Client: A threonine on one loop of my target is surrounded by aromatic side chains from my 77-residue minibinder. The target is a Nudix hydrolase domain-containing protein from the Parcubacteria group.

Target: MMKIQRRKANFVPFRRTRGGVEVYLSQRSKIAKQFPDMWSFWGGGIEEGESPEQAMRREVKEELVYEFPLCTFFGIYYDTAPNEKHIFYAEVGDDFENEIEIKEGQGGKFFSRREIAGLLNLVPGDELALNDLFALLEGR

Starting binder: MIEYDLTVENDDDPDDEYTFELPVDQLLRLAERKGVDTSDEDNQIDFIESETKKYYKAMGKNVTVTAEKLDDDDDDD

The predicted pose of the binder on its target:
């Protein structure tokens, strides 16, 4: 059976600390049907009639009860599900975790690049996009 | 752009099989970061199949993956 890429919109809040750039990831529910208990991007599927940014903003509002004034498109990444993932990022402030309300999964956490490299339960395939994103943000 | 056809067969369900085309330039960059010599096509195939098996195993499926590099020459002129 031929399978078609599913379109996804994903979002990565980030912050700058004395130790460098950190990204905010979501820990999936322990009872999730796919990738239980693993860390992944925020976001979800793009619905018919939505742009990737519209989908990202809808999902972020659902998952974090939060609206970003500005976000930046990072790029499109492919995985072997197969998914076509449209990834966005935005810088957040020190109050970010107090401003959001997490509605899905087990919660969120900021990770340094070193912590991501040691993370055994990162959703497979997300490592590449994260490595590229850290390279971009650290070079700025 | 480097593309492969991937056939994924569920080892536990013969009716759960599918094929898709995948741009692999990103996977090959990951392979290079891990020290794989991607100038060797057999190494490309091995890495793509291994990462795909890992992906599906994380979703609870044991799969057999066959990766076939697509010719980027235009054969249908």
């Amino acid at each position: 059976m031929m399978k078609i890429q599913r379109r996804k919109a994903n979002f990565v809040p980030f912050r700058r600390t004395r130790g460098g750039v950190e990204v905010y990831l979501s820990q999936r529910s322990k009872i999730a049907k796919q990738f239980p208990d693993m860390w992944s991007f925020w976001g979800g599927g793009i619905e018919e009639g939505e742009s990737p940014e519209q989908a990202m903003r809808r999902e972020v509002k659902e998952e974090l009860v939060y609206e970003f004034p500005l976000c930046t498109f990072f790029g499109i990444y492919y995985d072997t599900a197969p998914n076509e993932k449209h990834i966005f990022y935005a810088e957040v402030g020190d109050d970010f975790e107090n401003e959001i309300e997490i509605k899905e999964g087990q919660g969120g956490k900021f990770f340094s690049r070193r912590e991501i490299a040691g993370l055994l339960n990162l959703v497979p395939g997300d490592e590449l996009a994260l490595n590229d994103l850290f390279a971009l943000l650290e070079g700025r | 752009m480097i593309e492969y056809d991937l056939t994924v067969e569920n080892d536990d369900d013969p009716d759960d099989e599918y094929t898709f085309e995948l741009p692999v330039d990103q996977l090959l960059r990951l392979a290079e970061r891990k020290g794989v010599d991607t100038s060797d096509e057999d190494n490309q195939i091995d890495f793509i199949e291994s990462e795909t098996k890992k992906y599906y195993k994380a979703m609870g499926k044991n799969v057999t993956v066959t990766a076939e590099k697509l010719d980027d020459d235009d054969d249908d002129d």

How do they fit together?

Consultant: That threonine is Thr80. The binder's second helix lies against its loop, the first helix faces target Glu127 to Asp132, and the second strand pairs with the target's N-terminus. All structures and outcomes here are computed, with nothing measured. Each mutant is built on and compared with the template, the best design so far.

Client: Should I prioritize R29I with Y55L?

Consultant: There's no particular reason to; predicted binding is about unchanged. In the first helix, Ile29 gives up arginine's salt bridge to target Asp132. In the second, Leu55 keeps tyrosine's nonpolar contacts but cannot hydrogen-bond to target Asp79. Elsewhere, binder Lys34 loses its salt bridge, while Leu6, Leu22 and Thr52 gain interactions with target Thr80. Gains and losses may cancel, and the template stays.

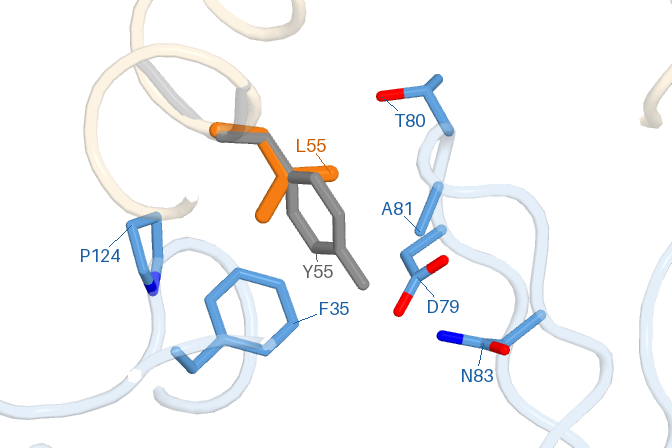
Y55L near target Phe35, Asp79 and Pro124, with the old side chain gray, the new one orange and target residues blue. Dashes in these pictures mark polar contacts in a single prediction; the description keeps to bonds found in a majority of the models.

Client: Assume A58G were introduced. Is binding predicted to drop?

Consultant: No, it's predicted to rise. Ala58, in the second helix, rests against target Phe35, Met38 and Pro124. Glycine instead makes a backbone-to-backbone hydrogen bond with Phe35, probably because removing the methyl group lets the chains approach. This becomes the template.

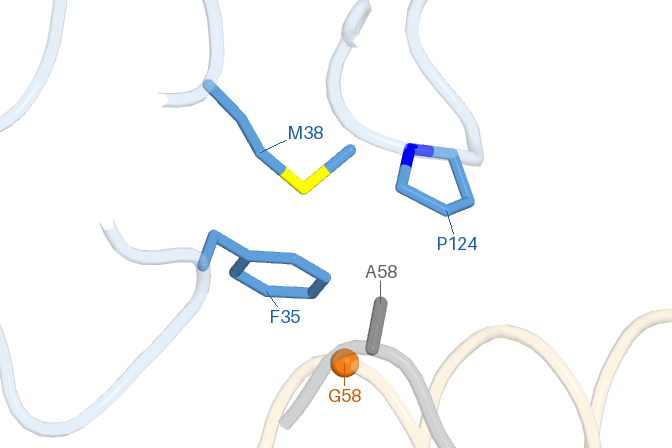
A58G beside target Phe35, Met38 and Pro124.

Client: How do T19E and K61I together affect recognition?

Consultant: Predicted recognition suffers badly. Binder Thr19 pairs its backbone with target Met1 and Lys3, whereas Lys61, in a loop, has no lasting contact. The mutant cannot be placed reliably, and this pair alone doesn't show which mutation is responsible.

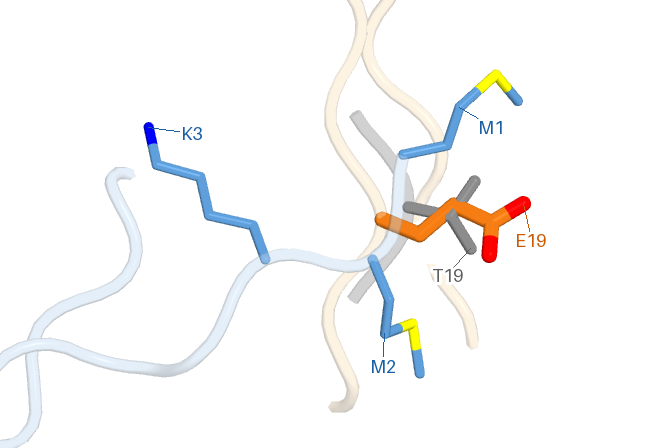
T19E overlaid on the template's pose, near target Met1, Met2 and Lys3.

Client: Is T19E alone something I'd regret ordering?

Consultant: Probably; predicted binding is much worse, again without a dependable pose, so K61I isn't needed for the damage. Threonine's branched side chain favors a strand and touches target Met2. Glutamate may support that strand less well.

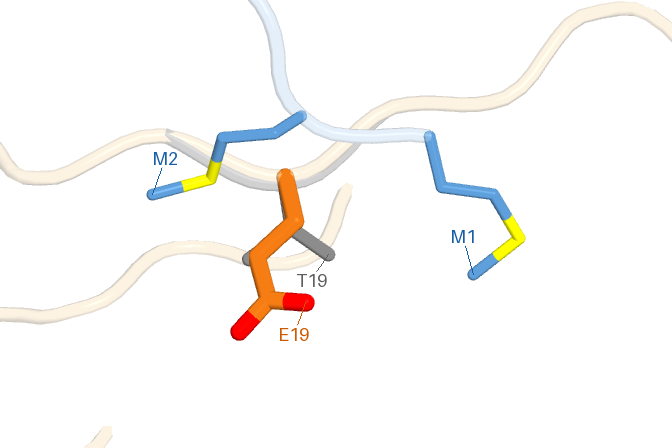
T19E overlaid on the template's pose, beside target Met1 and Met2.

Client: Does Y18F with L22N deserve priority?

Consultant: No, predicted binding falls sharply. Both sit on the binder's second strand, Tyr18 against target Lys3 and Leu22 just grazing target Tyr78 to Thr80. No clear complex emerges. I suspect polar asparagine disrupts leucine's hydrophobic packing, though the mutations aren't separated here.

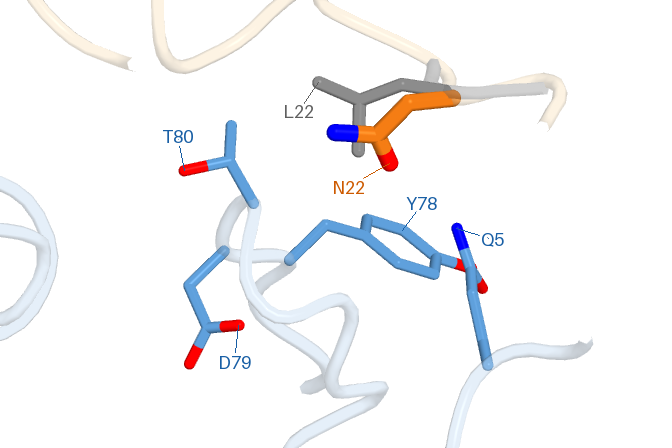
L22N overlaid on the template's pose, near target Gln5, Tyr78, Asp79 and Thr80.

Client: Suppose I introduce E32K. Does binding drop?

Consultant: Yes, it's predicted to drop steeply, leaving the binder's position uncertain. The mutation reverses a charge on the first helix, but Glu32 makes no consistent contact with the target, so the contacts don't explain this.

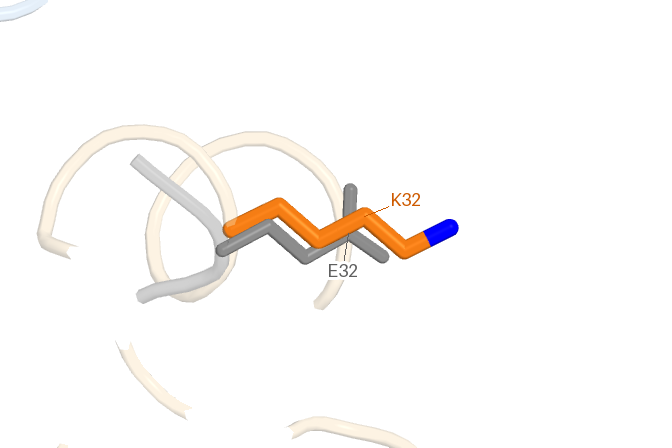
E32K overlaid on the template's pose, with no target residue close enough to draw.

Client: Could you help me understand what Y18L does to recognition?

Consultant: It looks essentially the same in the prediction. Binder Tyr18 leans on target Lys3, while leucine only brushes Ile4, Ala81 and Pro82. Binder Thr19 loses its backbone pairing, but Asp5 and Glu21 pick up contacts with the target's N-terminus, which may compensate. The template keeps tyrosine.

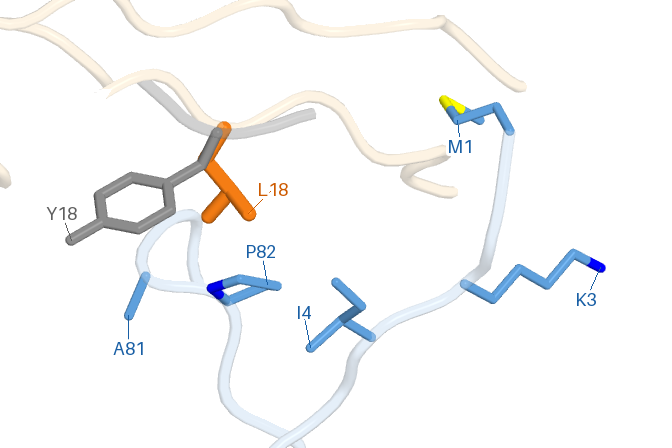
Y18L among target Met1, Lys3, Ile4, Ala81 and Pro82.

Client: Would I regret ordering P23L?

Consultant: Probably; modelled binding is far weaker, with no trustworthy pose. Binder Pro23 sits against target Tyr78 at the end of the second strand. Leucine is also nonpolar, so the loss may reflect its bulk or the removal of proline's backbone restraint just before the first helix.

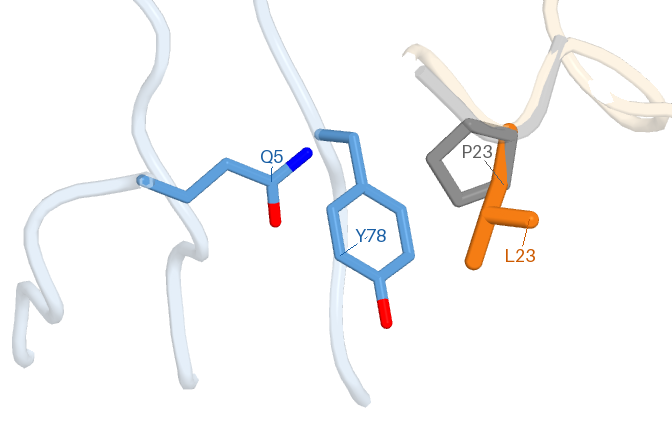
P23L overlaid on the template's pose, near target Gln5 and Tyr78.

Client: Should Y55P go high on my list?

Consultant: No, expected binding falls a long way. Binder Tyr55 touches target Phe35, Ala81 and Pro124 and hydrogen-bonds to Asp79; with proline, no convincing arrangement appears. The earlier leucine mutant managed without that bond, so I suspect proline distorts the helix, having no backbone NH to donate.

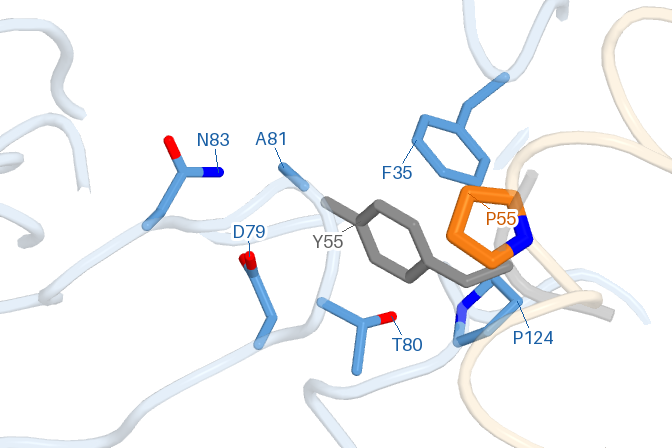
Y55P overlaid on the template's pose, near target Phe35, Asp79, Ala81 and Pro124.

Client: Assume F20H instead. Is a drop predicted?

Consultant: Yes, a large one, and the docking becomes unreliable. From the second strand, binder Phe20 nestles against target Lys3, Thr80 and Pro82. Histidine keeps a ring but brings polar nitrogens, which probably suit this greasy patch poorly.

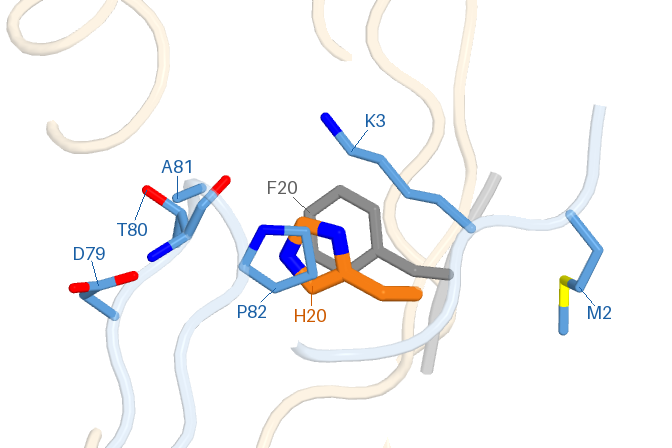
F20H overlaid on the template's pose, near target Lys3, Thr80 and Pro82.

Client: I wonder how Y55I affects recognition.

Consultant: Predicted recognition improves. Isoleucine keeps tyrosine's contacts with target Ala81 and Pro124 while giving up the Asp79 hydrogen bond. Binder Pro23 leaves target Tyr78, but Leu6 and Leu22 settle against target Thr80, and Thr52 hydrogen-bonds to it. The same gains appeared in the Y55L mutant, suggesting that a smaller aliphatic side chain lets the binder close around Thr80. The template now carries A58G and Y55I.

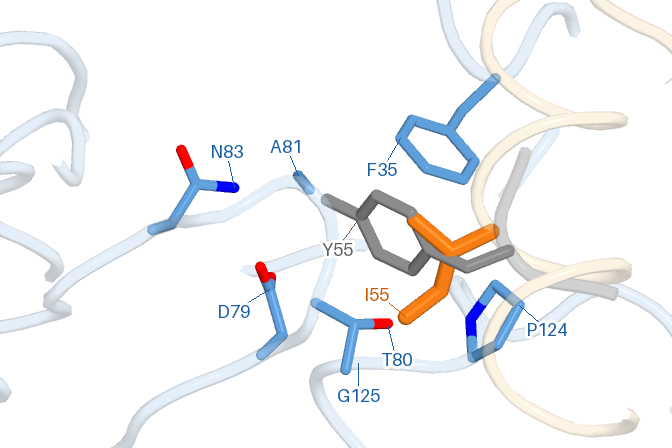
Y55I near target Phe35, Asp79, Thr80, Ala81 and Pro124.

Client: Is L6I with Y18L an order I'd regret?

Consultant: Not really; computed binding hardly moves. On the first strand, Ile6 only skims target Thr80, where leucine made firmer contact. Leu18 leaves target Lys3, and binder Thr19 again loses its backbone pairing. These contacts seem dispensable here, but nothing is gained, so neither mutation is kept.

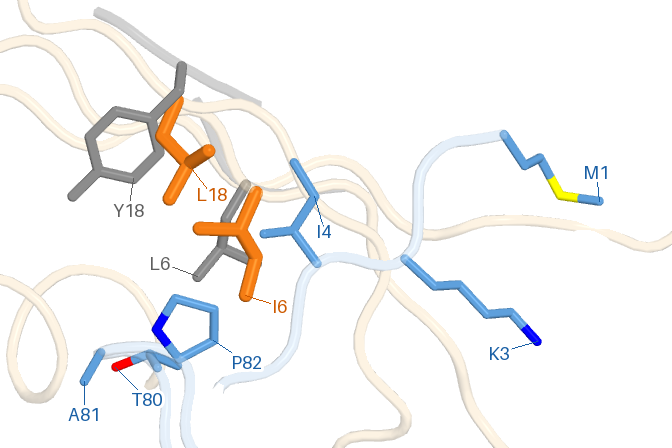
Y18L and L6I near target Lys3, Ile4, Thr80 and Pro82.

Client: Should I prioritize T19G?

Consultant: No, predicted binding falls greatly. Gly19 loses threonine's backbone bonds to target Met1 and Lys3, and binder Tyr18 comes off Lys3. The Y18L mutants tolerate losing those bonds, so the likelier problem is that flexible glycine destabilizes the binder's own strand.

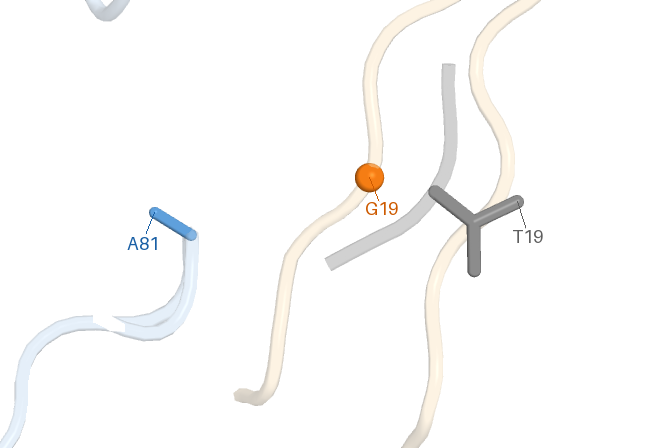
T19G with the old binder overlaid on the new pose, and target Ala81 drawn.

Client: With Q26M, is binding predicted to drop?

Consultant: Yes, heavily, and the placement becomes doubtful. Gln26, on the first helix, hydrogen-bonds to the backbone of target Ile76 and Tyr78 while touching Tyr77 and Leu128. Methionine is similar in size but lacks the amide, so it would probably leave that strand edge unsatisfied.

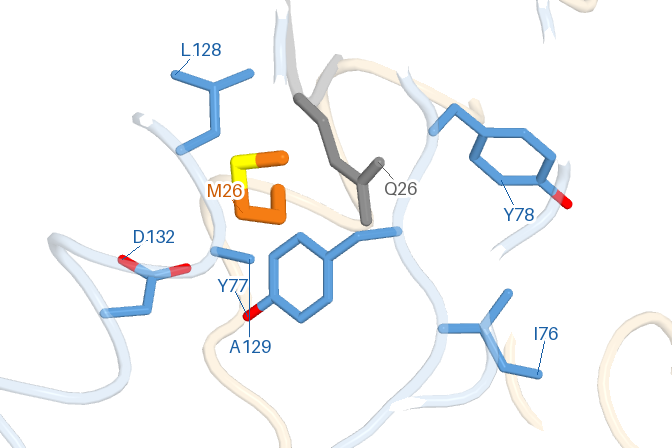
Q26M near target Ile76, Tyr77, Tyr78 and Leu128.

Client: And how is recognition affected by R29M?

Consultant: It suffers severely in the prediction, with no settled pose. Binder Arg29 lies against target Leu128 and forms a salt bridge with Asp132, which neutral methionine cannot do. Yet R29I lost that bridge without a net cost, alongside Y55L in the starting design. Its importance may depend on the surrounding sequence.

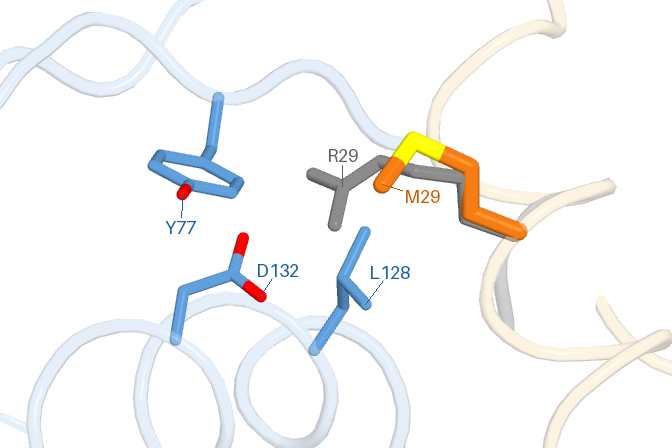
R29M overlaid on the template's pose, near target Tyr77, Leu128 and Asp132.

Client: Would I regret E32K on the present template?

Consultant: Not really; this time predicted binding is about unchanged. Neither glutamate nor lysine holds on to the target. Only Y55I separates this from the earlier E32K mutant, so the present interface may be more tolerant, or the earlier prediction may be fragile. Glu32 stays.

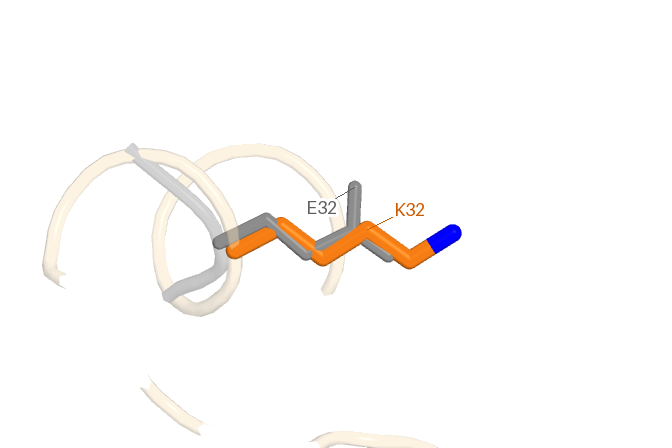
E32K, with no target residue close enough to draw.

Client: Is E3I with L70I worth prioritizing?

Consultant: Not especially; expected binding stays level. Binder position 3, on the first strand, and position 70, in a loop, make no sustained target contact before or after. The new side chains apparently have nothing to engage, and the template is unchanged.

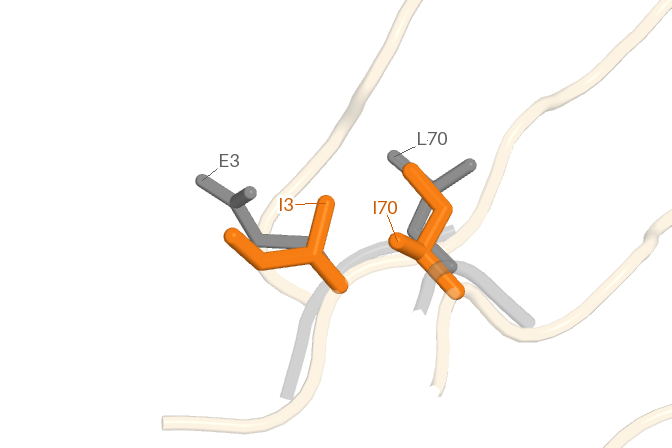
E3I and L70I, with no target residue near enough to show.

Client: Assume E51Y and T66E were introduced. Would binding drop?

Consultant: No, it's predicted to rise. Glu51, on the second helix, hardly reaches target Pro124, whereas tyrosine spreads over Asp79, Thr80 and Pro124. It also removes a negative charge near Asp79. Binder Tyr56 does lose its hydrogen bond to Thr80's backbone. Position 66, on the third strand, stays clear of the target, so Tyr51 is the likelier contributor, though it isn't tested alone. Both mutations enter the template.

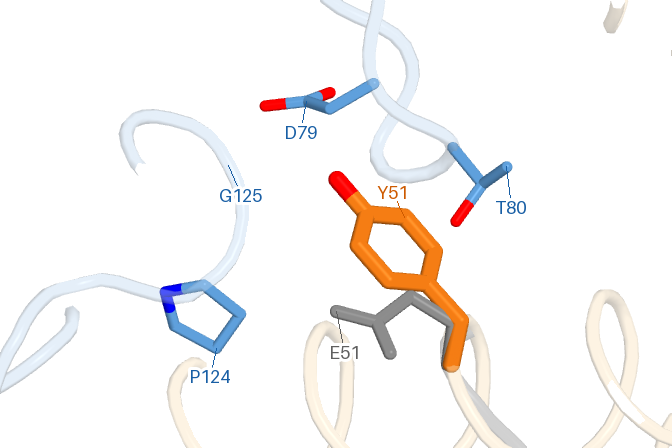
E51Y beside target Asp79, Thr80, Pro124 and Gly125.

Client: What do Y18F and F20V together do to recognition?

Consultant: Predicted recognition is much the same. Phe18 keeps target Lys3 but lets go of Met1. Val20 keeps Pro82 while losing Lys3 and Thr80. Set beside F20H, this suggests nonpolar character matters more than a ring at binder position 20, although the templates differ. Neither mutation is adopted.

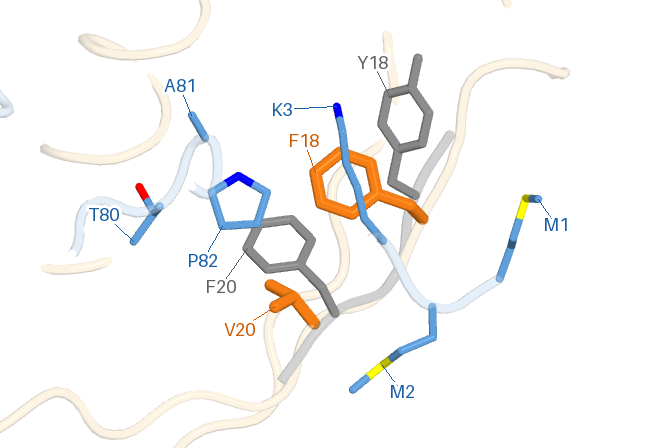
F20V and Y18F near target Met1, Lys3, Thr80 and Pro82.

Client: Which design comes out best overall?

Consultant: The one carrying E51Y, Y55I, A58G and T66E. It is predicted to bind far better than the start, with a confidently modelled interface.

Final binder: MIEYDLTVENDDDPDDEYTFELPVDQLLRLAERKGVDTSDEDNQIDFIESYTKKIYKGMGKNVTVEAEKLDDDDDDD

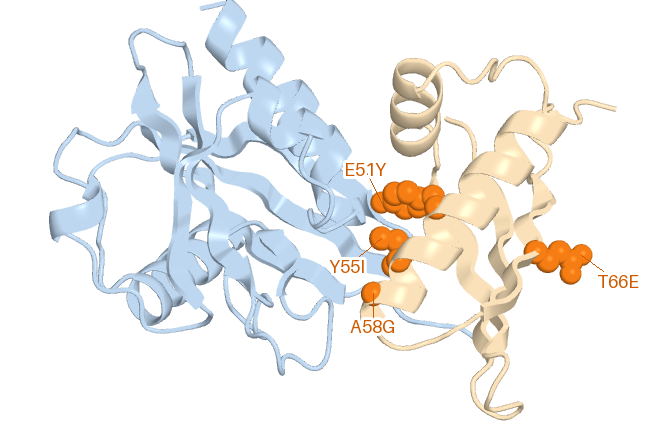
The final complex, with the target pale blue, the binder pale orange and side chains that differ from the start as orange spheres.

Client: So what does this target want from a binder?

Consultant: The predictions favor close, mostly nonpolar packing around target Thr80, Ala81 and Pro124. On the binder's second helix, that means compact isoleucine at 55, probably tyrosine at 51, and Thr52 hydrogen-bonding to Thr80. Glycine at 58 allows a backbone bond to target Phe35.

On the second strand, they favor threonine at 19, hydrophobic residues at 20 and 22, and proline at 23, while 18 accepts phenylalanine or leucine. On the first helix, they favor Gln26's amide against the backbone of target Ile76 and Tyr78 and, less certainly, Arg29 opposite target Asp132.

They argue against glycine or glutamate at binder position 19, polar replacements at 20 and probably 22, leucine at 23, methionine at 26 or 29, and proline at 55. Mutations away from the interface show no benefit on their own and, as E32K illustrates, are not always predicted to be harmless.